# Reading a minibinder's interface with a flavin reductase family protein

The surface our binder covers is a patchwork of helices, strands and loops, with arginines scattered among aromatic and small polar residues. It belongs to the target, a flavin reductase family protein from Alphaproteobacteria.

Target sequence: MTLLGTSADSRDTRQFNARELRAAFGHFPTGVCVITGMQPDGTPFGLTVSSFQTLSLDPALILYSVRRGAASLDFLSRRACFAVNILQAGQDWIARQFASHCRDRFASVAWQASRRGNPLLHDALARFECSVWKTYDGGDHVIVIGQINDIDGLQGGKPLIFHRGGFVPVPDLRSSHHPADGAPT

The binder has 68 residues, forming three helices and a tail loop.

Starting binder: MTNEERQKIYDSLTDEEAKAHVDELRKNADRVLYEHQETGKYSREAVADAGDAYIFSASATYGPNFFG

Co-folded model of the target and the binder:
């Protein structure tokens, strides 16, 4: 053996250029949600996520992930309950505000507390109230599993889409037709 | 500035230049958004542009799953 304990093929685990990875990941479009809760001191808390995913119907579970080092992570990993607010088109300014380090993320945002105490954002496409089921290590993120306890505020509308580092409109789903020629032949 | 224009500039840079560029964009955007809530001193257009710049630069820095 002439090698000093390394693997036979140094290509077994490739080190990726971070810029290449980020570009590749950006091709996958997502919806946009705001996770909301009430801090122990009674102030509301919220953060934008693009990582929301359905998980299970029985029990009813969802997941999302939060970047380590984010100020909100400590609250979410310890919080027994929270709400998921699925954003619609036109709520991109809300998504930006809950993603930023602004002084007050709730400034000018219309919301009300549910009977469970979770902030519920007005005009969201759908809102789920959850309790933390489990959390898992996800490398530079923490995975949060939530169990759905209530569904509130289901509304029609077009979703807010996040794609390639920006918010984009969803295409019009209505069929386009030529003007009718007026006569079946 | 549109995100397409931001992406074009970003793509024209070396890895080191791009990192420095988006770090500066992100910090400037954070400052504008924070100061506006304190003072109201920026126009609506400037606040919206800062929001877009923040989202672009954070995504470029941490990946599309940068939120938190």

Every structure and binding change here is computed by a model that judges predicted interfaces; nothing is measured. Each candidate is made from, and compared with, the best binder so far, the working design. Mutations are always in the binder.

## N65M

Q: Tail residue N65 hydrogen-bonds to the target's S65 and H141. For predicted binding, is N65M an upgrade or a downgrade?

A: A downgrade, so we keep asparagine. The model cannot place this candidate reliably. Methionine lacks the amide that suits those polar partners, which may be the reason.

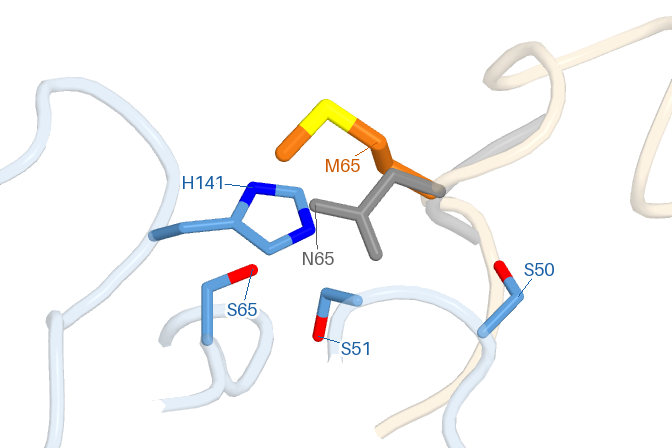
N65M near the target's S50, S65 and H141, with the old side chain gray, the new one orange and target residues blue. Throughout, dashed lines are the polar contacts of just the one model drawn; the text follows the consensus of the predictions, so the two can differ.

## D49E+G68Q

Q: D49, in helix 3, has no lasting target contact, while the backbone of terminal G68 hydrogen-bonds to the target's S72. Would we regret ordering D49E+G68Q?

A: No, predicted binding improves, and both mutations enter the working design. Q68 hydrogen-bonds to the target's R67, rests against it and A70, and reaches R105 through its backbone. E49 still has no steady partner. Glutamine's reach is the likelier explanation, though neither mutation is tested alone.

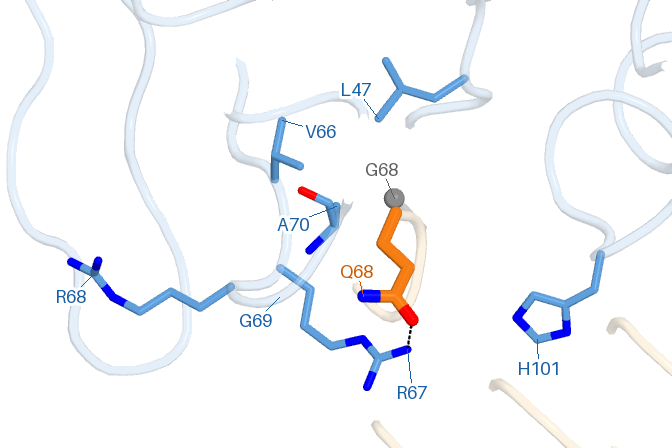
G68Q near the target's R67 and A70.

## K19E+Y34E+P64V

Q: In helix 2, K19 has no steady partner and Y34 lies against the target's C102 and R103. In the tail, P64 touches the target's F25 and bonds to S50 through its backbone. After K19E+Y34E+P64V, is binding more or less avid?

A: More avid, the model suggests, and all three carry forward. E34 keeps tyrosine's neighbors and adds a salt bridge and a hydrogen bond with the target's R103. V64 preserves proline's contacts, and E19 remains unengaged. Pairing an acid with arginine plausibly helps, but the credit belongs to the set.

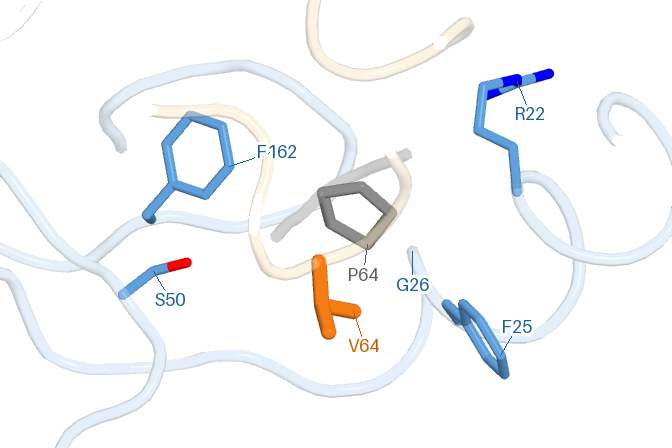
P64V near the target's F25 and S50.

## D52Y+A60G

Q: In helix 3, D52 forms a salt bridge with the target's R96, and A60 rests against its R22. What is the expected binding outcome of D52Y+A60G?

A: Greatly diminished binding is predicted, and we discard the pair. No dependable bound arrangement emerges. Tyrosine removes the charge facing the target's arginine, and glycine may loosen the helix; either could contribute.

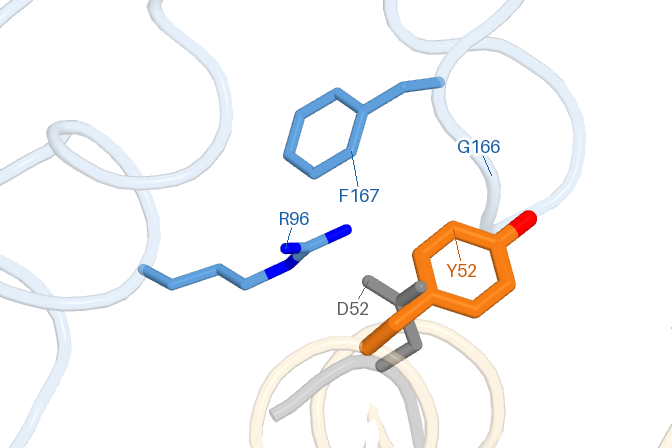
D52Y near the target's R96 and F167.

## D15N+L33V+A48V

Q: In helix 2, D15 pairs with the target's R19, and L33 lies against its Q97 and C102. In helix 3, A48 grazes the target's R96. Would D15N+L33V+A48V outcompete the working design?

A: No, it is predicted to lose, and we set it aside. N15 offers the target's R19 a hydrogen bond in place of a salt bridge, and the shorter V33 no longer reaches Q97. V48 sits more snugly against the target's R96, apparently without making up for those losses.

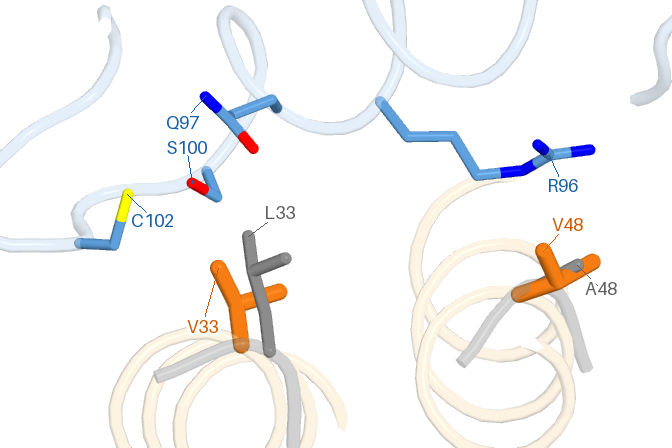
L33V and A48V near the target's R96, Q97 and C102.

## T61V

Q: T61, in helix 3, only brushes the target's A18. What would you expect from T61V?

A: Expect stronger binding, by the prediction, and valine stays. The V61 backbone hydrogen-bonds to the target's R22, although the binder's A60 and F67 lose some packing. Threonine makes that same bond in the starting design, so the contacts do not fully explain the gain. Replacing a hydroxyl with a methyl may help the helix end settle.

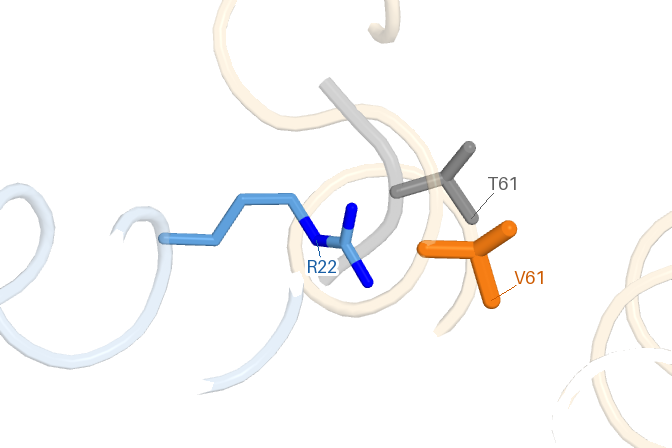
T61V beside the target's R22.

## A48E+F66L

Q: A48 lightly touches the target's R96, and tail residue F66 skims its F162. Is A48E+F66L a predicted upgrade or downgrade?

A: A large downgrade, so neither is kept. L66 nestles against the target's T48 and F162, and E48 against R96, but the new acid also approaches the target's D92. Like charges may repel here, and losing the aromatic ring may cost something too. Added contact alone does not ensure a better design.

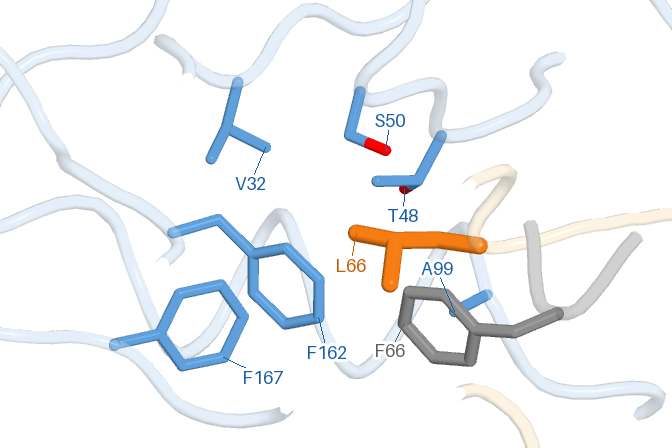
F66L near the target's T48 and F162, with the old binder laid onto the new pose.

## Y54D+F67L

Q: Y54, in helix 3, brushes the target's A99 and H101. Tail residue F67 nestles among the target's T48, V49, S50, A99 and F162. Would we regret ordering Y54D+F67L?

A: Probably; predicted binding gets much worse, and both rings stay. The model finds no trustworthy placement. Leucine may underfill the space that phenylalanine occupies, while aspartate puts a charge beside it.

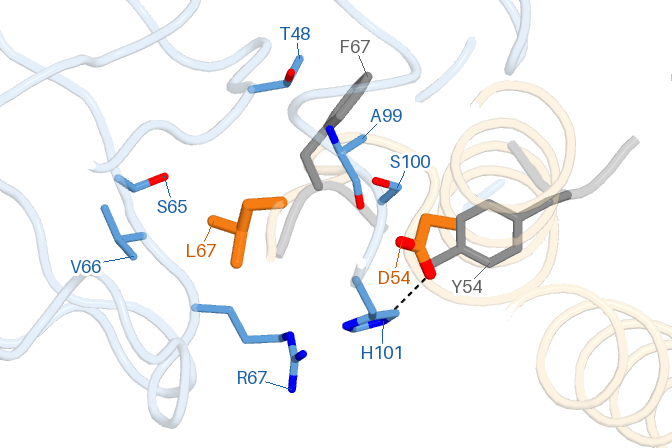
Y54D and F67L near the target's T48, A99 and H101.

## S57N+V64P

Q: In the working design as now modelled, neither S57 in helix 3 nor V64 in the tail holds a steady target contact. After S57N+V64P, is binding more or less avid?

A: More avid, in the prediction, and we adopt both. The restored proline meets the target's F25 and bonds to S50 through its backbone, while N57 finds no partner. Proline may steady the tail in this setting. Valine arrived in an improved candidate too, however, and neither swap is tested alone.

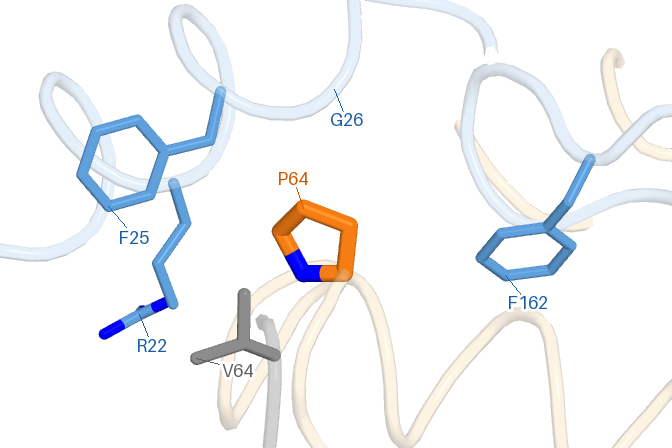
V64P near the target's F25 and G26, with the old binder laid onto the new pose.

## D52W

Q: D52 still holds its salt bridge to the target's R96. What is the expected binding outcome of D52W?

A: Probably diminished binding, so aspartate stays. Tryptophan lies against the arginine but cannot balance its charge. This single mutation suggests that charge matters more than bulk here, in keeping with the earlier tyrosine candidate.

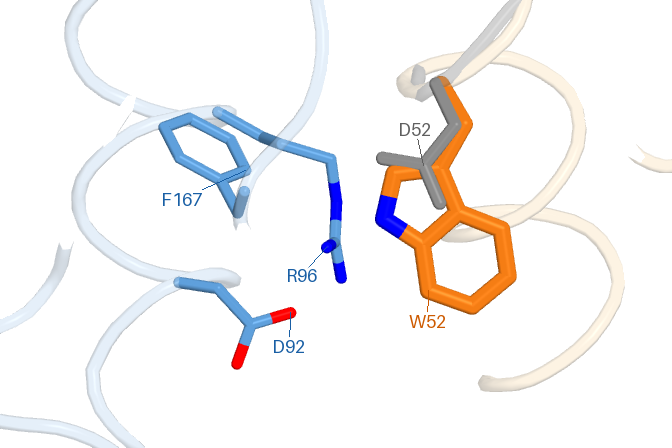
D52W near the target's D92, R96 and F167.

## A60P

Q: The backbone of A60, late in helix 3, now hydrogen-bonds to the target's R22. Would A60P outcompete the working design?

A: No, it is predicted to lose badly, and alanine remains. P60 only grazes the target's R22. The binder's Y10 also loses its bond to that arginine, and N65 loses its backbone bond to the target's H141. Proline lacks the backbone NH a helix relies on, so it probably distorts this stretch and displaces other contacts.

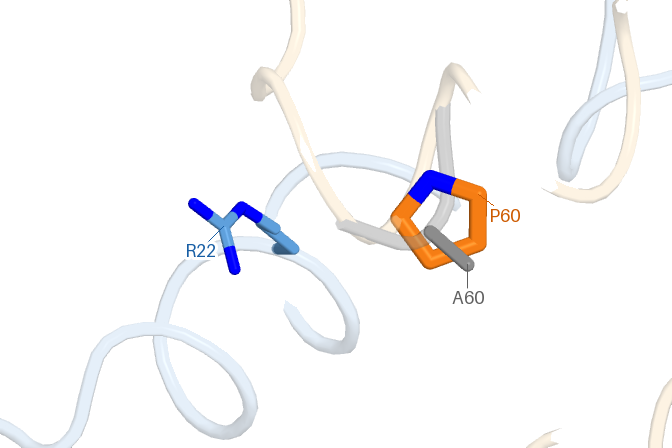
A60P beside the target's R22.

## E38Q

Q: E38, in helix 2, forms a salt bridge with the target's R103. What would you expect from E38Q?

A: Expect roughly unchanged binding, the model says, and the working design stands. Q38 makes only glancing contact with the arginine. The bridge may be dispensable because the binder's E34 already supplies a countercharge.

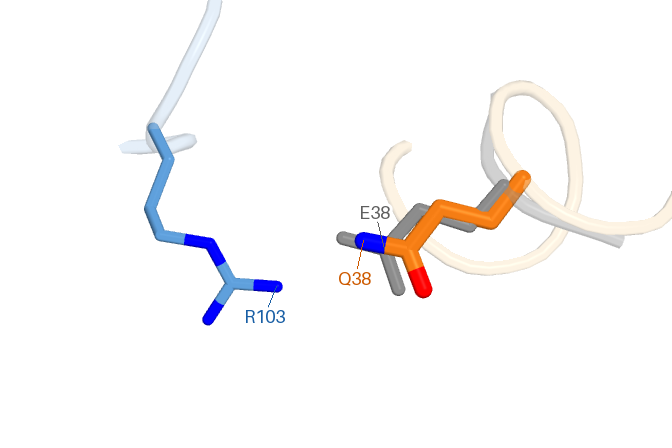
E38Q beside the target's R103.

## E34Q+Y62G+F66L

Q: E34 touches the target's C102 and holds R103 by a salt bridge and a bond to its backbone. Y62, ending helix 3, brushes the target's R22 and R67, and F66 skims its R67 and F162. Is E34Q+Y62G+F66L a predicted upgrade or downgrade?

A: A steep downgrade, and none is retained. Q34 keeps the bond to the target's backbone but loses the bridge. G62 has no steady contact, and L66 just reaches the target's S50. Binder Y10, A60 and N65 also lose hydrogen bonds, so the two lost rings may have been supporting the local shape.

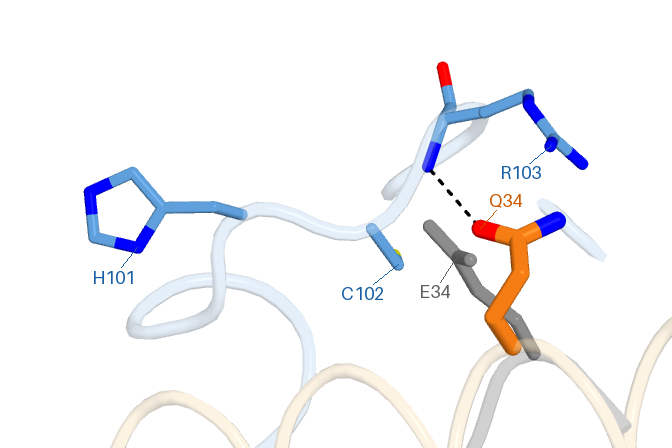
E34Q near the target's C102 and R103.

## D15E+F56L+G63N

Q: D15 pairs with the target's R19, F56 in helix 3 covers its G165, and G63, starting the tail, grazes its R22. Would we regret ordering D15E+F56L+G63N?

A: Probably; the model predicts far weaker binding, and we drop all three. L56 and N63 keep their predecessors' contacts, but E15 loses the salt bridge, and binder Y10 loses contacts with the target's R19 and R22. The longer acid may fit poorly, or the turn may need glycine's flexibility.

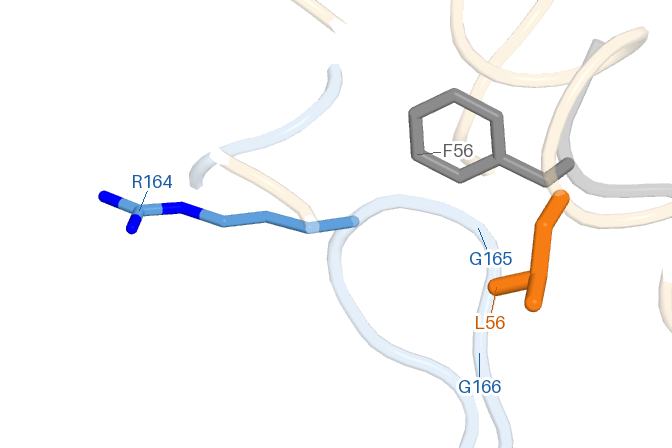
F56L near the target's R164, G165 and G166.

## F66D+F67N

Q: F66 lightly touches the target's R67 and F162, while F67 sits among its T48, V49, S50, A99 and F162. After F66D+F67N, is binding more or less avid?

A: Far less avid, according to the model, so both phenylalanines stay. The binder shifts, both new residues make only faint contacts, and P64 leaves the target's F25 and S50. Small polar side chains probably cannot replace the tail's hydrophobic anchoring.

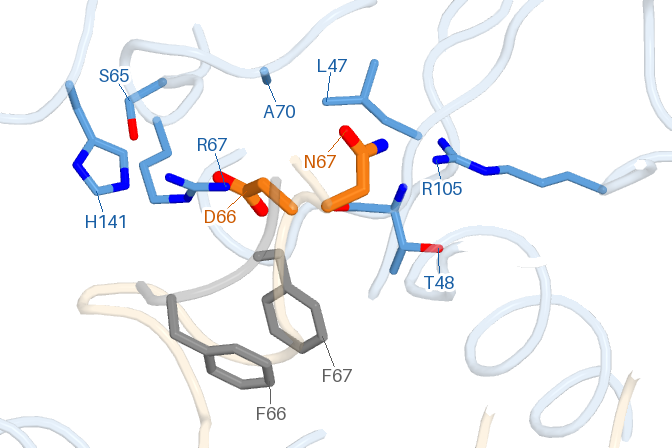
F66D and F67N near the target's T48, R67 and H141, with the old binder laid onto the new pose.

## D30H+E34W+P64A

Q: D30, in helix 2, touches the target's H101 and bonds to its backbone. E34 engages the target's C102 and R103, and P64 its F25 and S50. What is the expected binding outcome of D30H+E34W+P64A?

A: Sharply diminished binding is predicted, and the working design is unchanged. H30 moves over to the target's C102, W34 finds no steady partner, and A64 keeps the bond to S50 but loses F25. Binder Q37 also loses the target's D104 and A107. Helix 2 and the tail both appear to loosen their hold, and the blame cannot be divided.

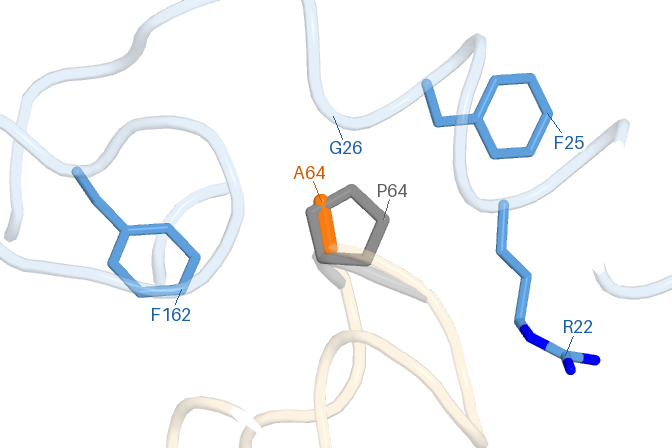
P64A near the target's F25 and G26.

## What this target wants from a binder

The best design is the S57N+V64P candidate, predicted to bind far better than the start. Its net changes are K19E+Y34E+D49E+S57N+T61V+G68Q.

Final binder: MTNEERQKIYDSLTDEEAEAHVDELRKNADRVLEEHQETGKYSREAVAEAGDAYIFNASAVYGPNFFQ

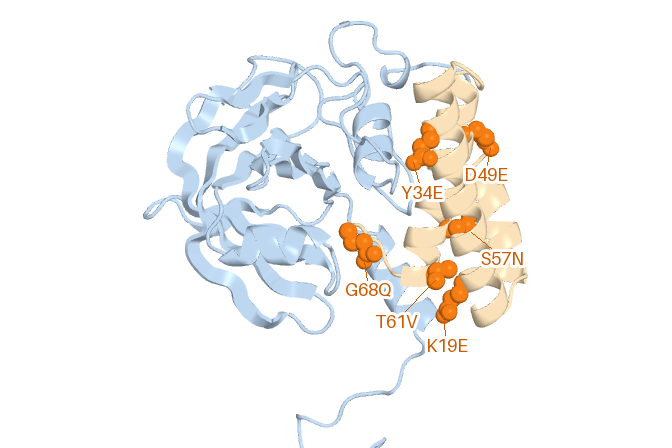
The final complex, with the target pale blue, the binder pale orange and side chains that differ from the start as orange spheres.

The predictions favor acids facing the target's arginines: binder D52 against R96, which a single mutation supports, and, on evidence from combined mutations, D15 against R19 and E34 against R103. Binder position 38 tolerates a neutral amide.

In the tail, they favor an aromatic F67 against the target's T48, V49, S50, A99 and F162, and a polar N65 for its S65 and H141. A long polar Q68 suits the target's R67, and P64 covers its F25 in the final setting. Near the target's R22, binder A60 and V61 supply backbone hydrogen bonds that seem to need an undistorted helix.

The predictions discourage proline or glycine at binder position 60, aromatics at 52, methionine at 65 and, more tentatively, an acid at 48 near the target's D92. They also favor keeping the binder's rings at 54, 56, 62, 66 and 67: every candidate that removes one fares much worse, though always alongside other changes.